Variants of a minibinder against a Uma2 family endonuclease

The surface covered by the binder consisted of beta strands and neighbouring loops, with a mix of nonpolar and charged side chains, on a Uma2 family endonuclease from the Terrabacteria group. Nothing was tested at the bench; all structures and effects on binding were predicted by a model.

The target, possibly a single domain of the protein, had this sequence: MAHPDERTRMHEDLPELLFVERAVVTNPVTVEVDRPGAVHPRVTGFWWHEHFYRVIKIVESRYEAGETFYRTVTDRGCVDLRRFRRIHPRTMRVSVGWEVCAEIDAMEIPRSR

The starting design was an 84-residue minibinder: MSERSREWLEGLREFLEELEREGVVMRLSPNYKNDREKREARRAFYRFVDLLRARMGDIFDFKPDFNNRLIYAVQTEEGRREAR

The starting design could not be placed on the target with confidence. Each new design was made from the best design so far and compared with it, and every change was in the binder.

V25L+R69G scored below the starting design. It lengthened a nonpolar side chain in one loop and replaced a charged residue with flexible glycine in another. Neither design had a reliable position on the target, so contacts could not explain the drop.

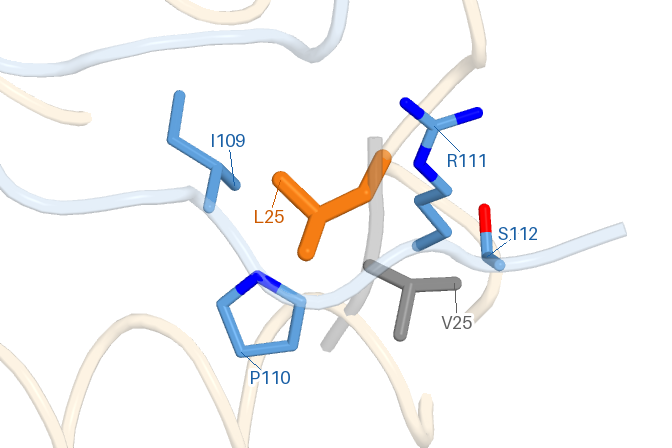
V25L is shown near target Ile109, Pro110, Arg111 and Ser112, with the old side chain in gray, the new one in orange and target residues in blue. Throughout, dashed lines are the polar contacts of just the one model drawn; the description keeps to bonds found in a majority of the models.

F60Y+I71L was predicted to be damaging. It added a hydroxyl to a ring in the first strand and moved a side-chain branch in the second. Leucine generally suits strands less well than isoleucine, a possible cost, but the binding mode remained uncertain.

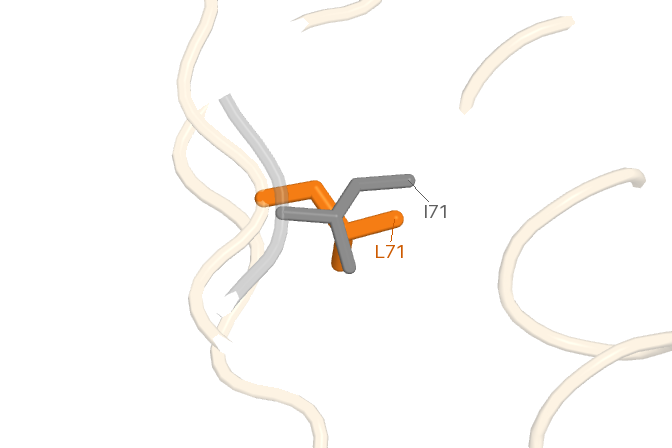
I71L is shown with the old binder laid onto the new pose and no target residue close enough to draw.

M26D+R69G was expected to give a weaker binder. Both loop changes made the binder more negative, and the complex was too uncertain to assign the loss to either.

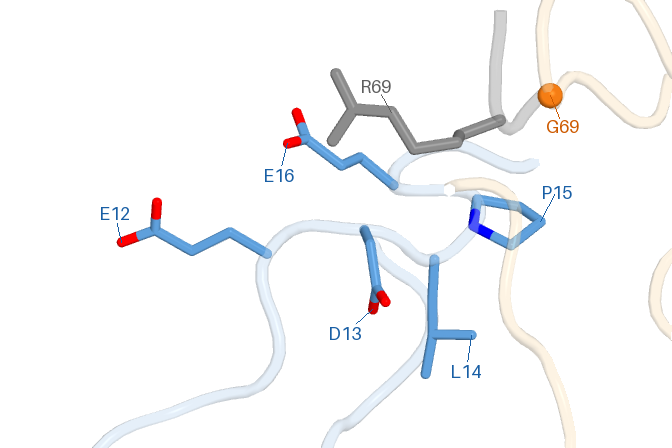
R69G is shown with the target stretch from Glu12 to Glu16.

A73M was predicted to be harmful. A long side chain replaced a methyl group in the second strand. There may have been too little room for it, though no dependable interface was available to check this.

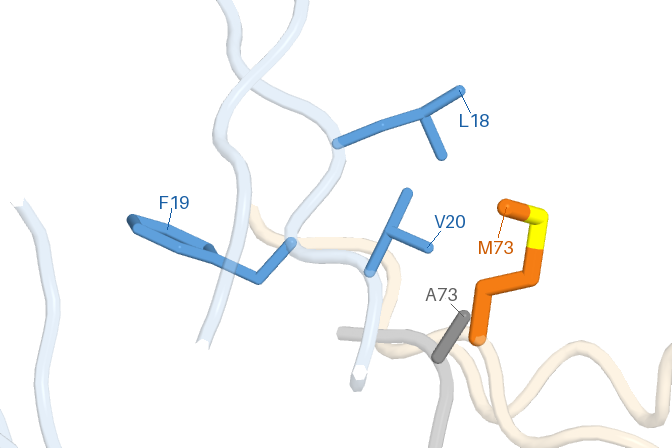
A73M is shown with target Leu18, Phe19 and Val20.

L12W+N31R scored below the starting design. It put a bulky ring in the first helix and a positive charge in a loop, without settling where the binder sat.

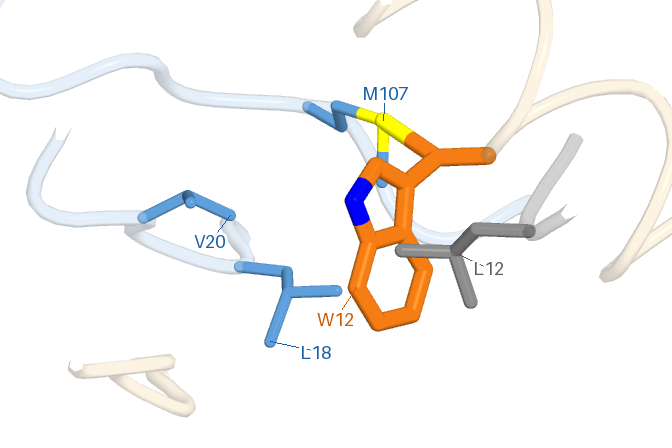
L12W is shown with target Leu18, Val20 and Met107, the old binder overlaid on the new pose.

L9D+L52G was predicted to be damaging. The first and second helices each lost a leucine to a residue less suited to helices. This may have loosened the fold, while its effect on contacts was unknown.

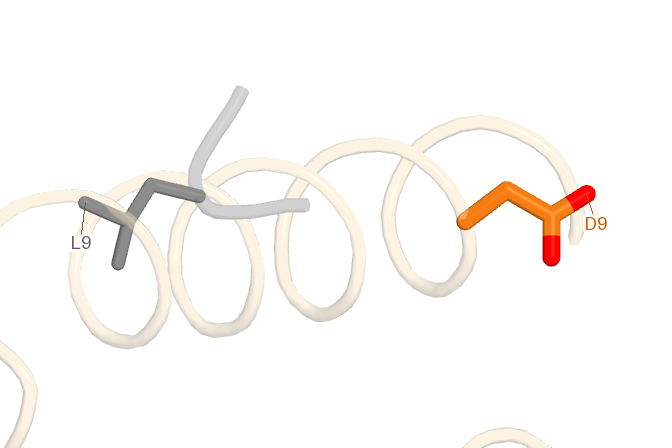
L9D is shown with the old binder overlaid on the new pose and no target residue nearby.

L9A+L16R was expected to give a weaker binder. Shrinking one leucine and replacing another with a charge took nonpolar surface from the first helix. That was a plausible cost, although the binder's placement stayed unclear.

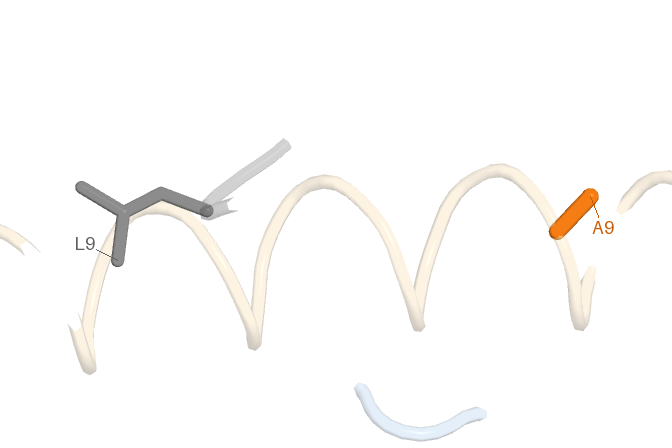
L9A is shown with the old binder superimposed on the new pose and no target residue in range.

L16Y+R69N was predicted to be harmful. The first helix gained an aromatic ring and a loop lost its positive arginine. There were no trustworthy contacts to account for the result.

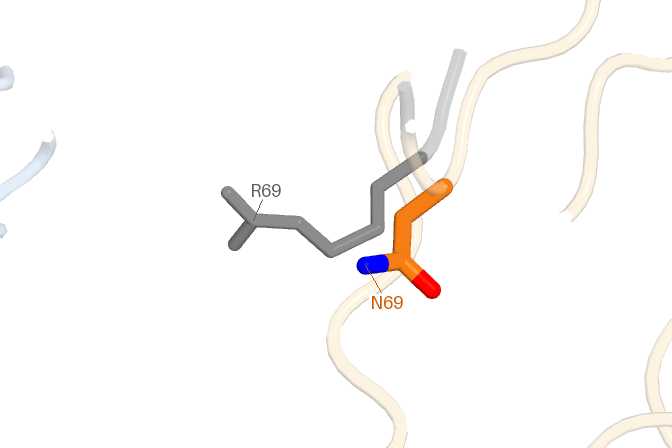
R69N is shown with the old binder laid onto the new pose and no target residue near enough to draw.

E20Y+V25L was predicted to be tolerated, scoring about level with the starting design, and was not kept. An acid in the first helix became aromatic and a loop valine grew, with the interface still undefined. The result hinted that R69G had been the costly part of V25L+R69G, although E20Y could have masked a penalty here.

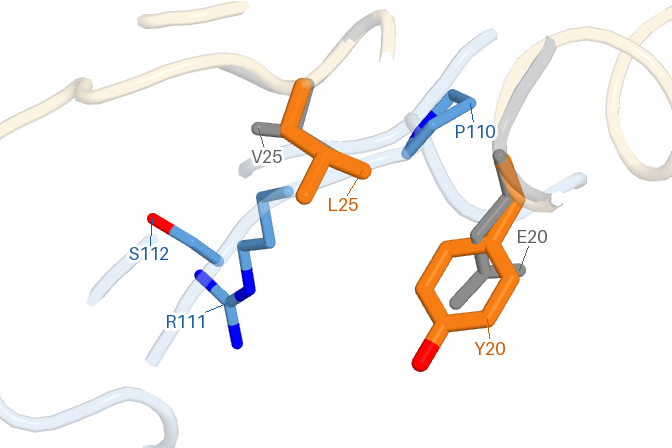
V25L and E20Y are shown with target Pro110, Arg111 and Ser112, the old binder overlaid on the new pose.

P30S+R69Y scored below the starting design. It removed a rigid proline from one loop and put a ring in another, again without a reliable complex. Every design replacing binder Arg69 had fared worse, which suggested that arginine was useful there, but each had carried a second change.

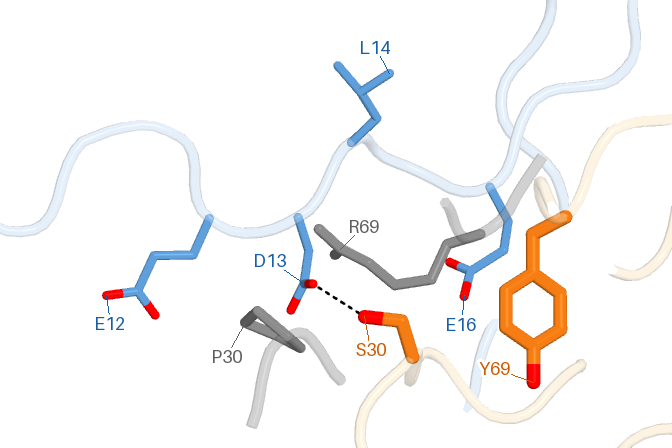
R69Y and P30S are shown with target Glu12, Asp13, Leu14 and Glu16.

F48Y was predicted to be damaging. The only addition was a hydroxyl on a ring in the second helix. Its size or polarity may have been unwelcome, but the uncertain placement left this open.

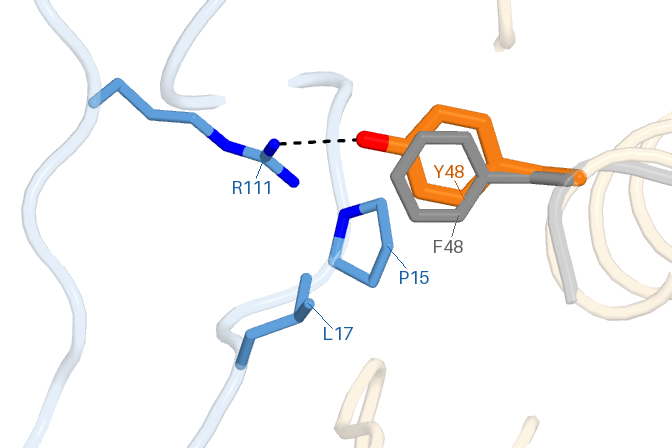
F48Y is shown with target Pro15, Leu17 and Arg111, the old binder superimposed on the new pose.

L16P was expected to give a weaker binder. Proline cannot donate the backbone hydrogen bond that a helix needs, so it may have distorted the first helix. Designs with arginine or tyrosine here had also lost ground, consistent with a preference for leucine, though none had a clear interface.

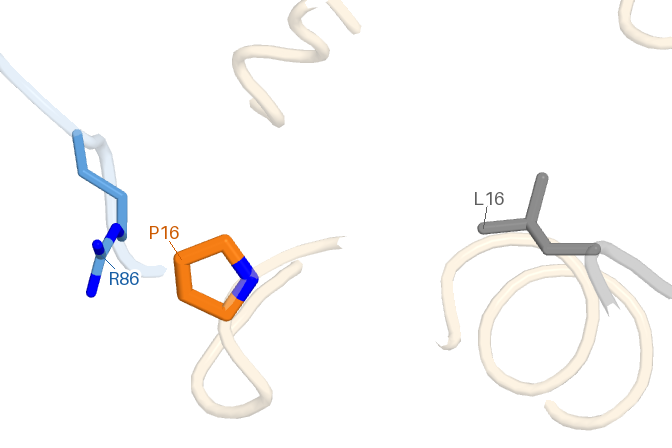
L16P is shown with target Arg86, the old binder laid onto the new pose.

L28H+K63D was predicted to be harmless but brought no gain, so the starting design remained the best so far. One loop became more polar and another had a charge reversed, and the binding mode stayed unresolved.

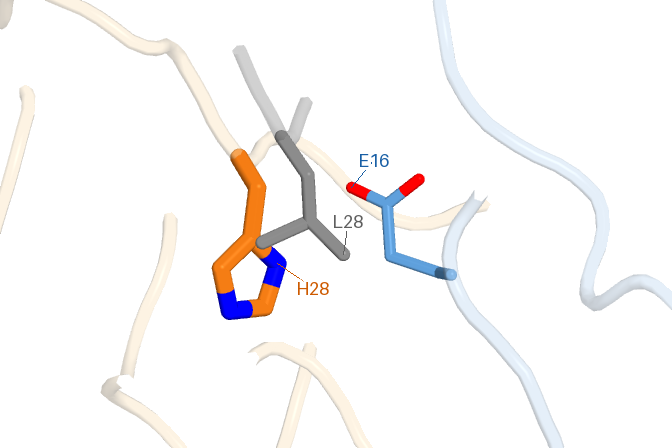
L28H is shown with target Glu16.

F48W+N68D scored below the starting design. It enlarged the ring in the second helix and added an acid to a loop. As with F48Y, extra bulk at position 48 was a possible cause that no reliable contacts could confirm.

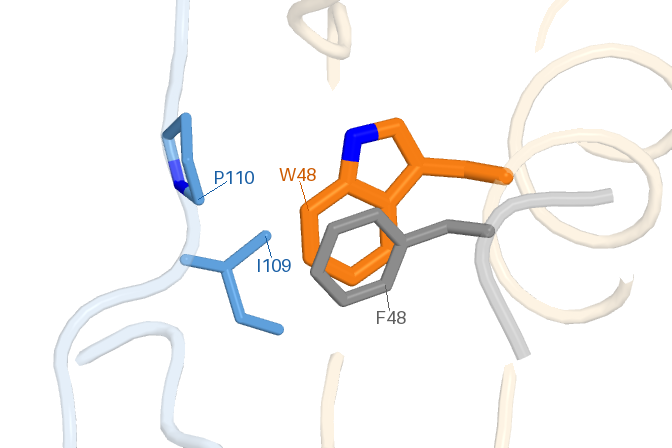
F48W is shown with target Ile109 and Pro110.

V74G was predicted to be advantageous and became the best design so far. The binder now took a well-defined position on the target, yet its Gly74, in the second strand, only grazed target Glu21. That contact hardly explained the gain. Removing the valine may have relieved crowding or let the strand adjust to the target.

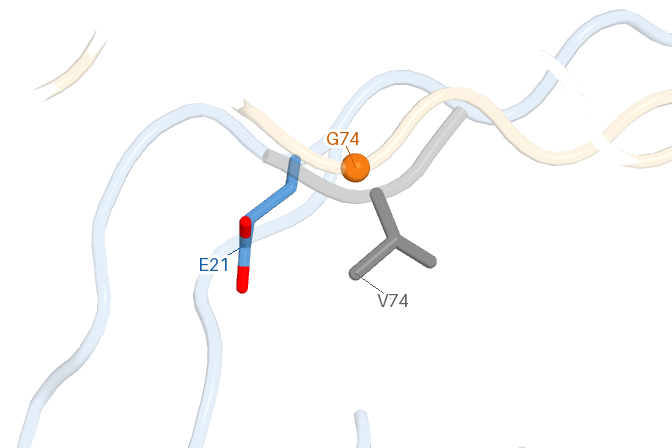
V74G is shown with target Glu21.

S5Y+F48I, added to V74G, was expected to give a far stronger binder and was carried forward. In the binder's first helix, Ser5 had only brushed target Arg22. Tyr5 lay against target Val20, Glu21, Arg22 and Asp105, and formed hydrogen bonds to Asp105 and the backbone of Val20. Tyrosine seemed to suit this mixed patch because it offered both a broad ring for packing and a polar tip. In the second helix, Phe48 had touched target Ile109 and Pro110, whereas the smaller Ile48 reached only Ile109.

Elsewhere, binder Leu9 moved from target Arg22 to Asp105, and binder Met26 and Gln75 gained contact with target Arg111 and Glu21, respectively. Binder Leu16 lost its contact with target Leu18, as did binder Arg69 with target Glu16. The new tyrosine contacts offered a plausible explanation, but neither change was tried alone, so the gain belonged to the pair.

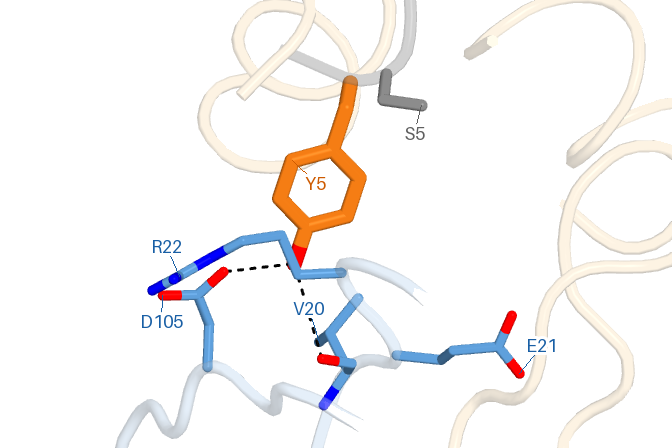
S5Y is shown with target Val20, Glu21, Arg22 and Asp105.

Y72E scored far below the best design so far and was dropped. Tyr72, in the binder's second strand, had rested against target Phe19 and Arg71, while Glu72 made no lasting contact with the target. The binder shifted, losing the hydrogen bond from its Tyr5 to the target Val20 backbone, along with the packing of its Arg13 on target Met107 and its Met26 on target Arg111. An aromatic ring can lie against both phenylalanine and the flat end of arginine. Glutamate apparently could not replace that surface, even with a charge opposite to that of target Arg71.

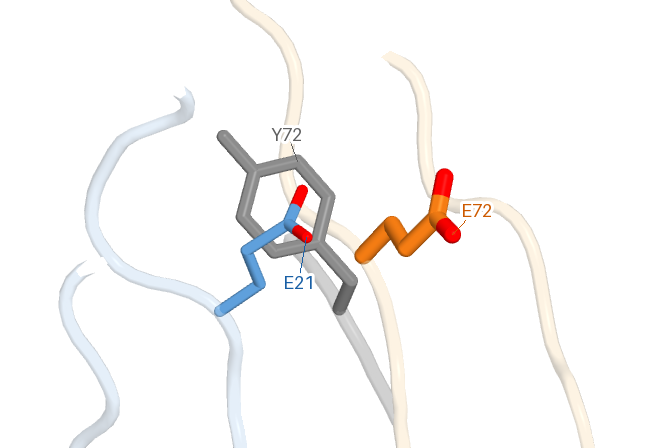
Y72E is shown with target Glu21, the old binder overlaid on the new pose.

M26D+I71W was predicted to be helpful and was kept. In the binder's second strand, Ile71 had packed against target Leu18 and Ile109 and made backbone hydrogen bonds with Leu17 and Phe19. Trp71 kept that packing and the bond to Phe19. It lost the backbone bond to target Leu17 but packed against that residue and added a hydrogen bond to target Glu16. A large ring with a hydrogen-bond donor plausibly suited a nonpolar patch bordered by an acid.

In the binder's loop, Met26 had contacted target Ile109 and Arg111 and paired its backbone with Pro110 and Ser112. Asp26 had only a backbone hydrogen bond to Ser112. Binder Arg69 regained contact with target Glu16 and formed a salt bridge to it. Binder Tyr5 lost its bond to the target Val20 backbone, and binder Val25 and Phe62 lost contact with target Ser112 and Leu18, respectively. Gains around Glu16 may have outweighed these losses, but neither change was isolated. M26D had also appeared in a design that scored lower, so its own value remained unknown.

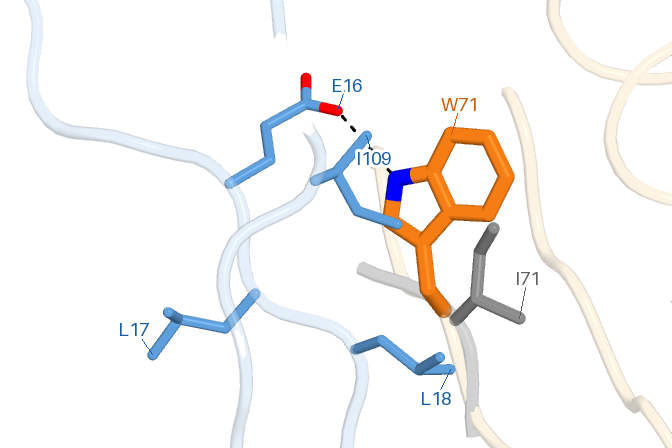
I71W is shown with target Glu16, Leu17, Leu18 and Ile109.

The best design overall carried S5Y+M26D+F48I+I71W+V74G. It scored far above the starting design, and its interface was predicted with confidence.

Its sequence was: MSERYREWLEGLREFLEELEREGVVDRLSPNYKNDREKREARRAFYRIVDLLRARMGDIFDFKPDFNNRLWYAGQTEEGRREAR

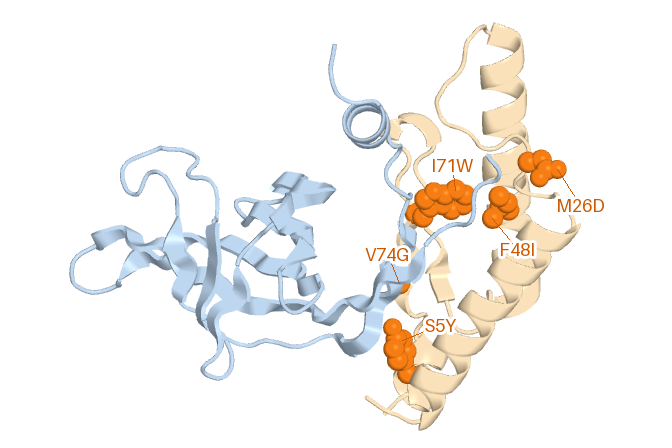
The whole final complex is shown with the target in pale blue, the binder in pale orange and the side chains that differ from the start as orange spheres.

The predictions favored a binder that laid a strand alongside the target strand running from Leu17 to Arg22. Binder Trp71 and Ala73 paired their backbones with target Phe19, Ala73 also paired with Glu21, and binder Gln75 extended the hydrogen bonding to the backbones of Glu21 and Arg22. The preferred binder strand had large aromatic residues at 71 and 72, followed by alanine at 73 and glycine at 74. Single changes supported the choices at 72, 73 and 74, although 73 was varied only before the interface was well defined. Salt bridges flanked the strand, from binder Arg69 to target Glu16 and from binder Arg80 to target Glu21.

The predictions also favored a nonpolar helix face, with binder Leu9, Leu12 and Leu16 together covering target Leu18, Val20, Met107, Ile109 and Pro110. Tyrosine at binder position 5 extended that face to target Arg22 and Asp105, and was favored together with isoleucine at 48. The clearest thing to avoid was trading the ring at binder position 72 for an acid. On weaker evidence, often from paired changes, the predictions also argued against a long side chain at 73, larger rings at 48, replacing Arg69, and putting charges, bulky rings or proline in place of the leucines on that helix face.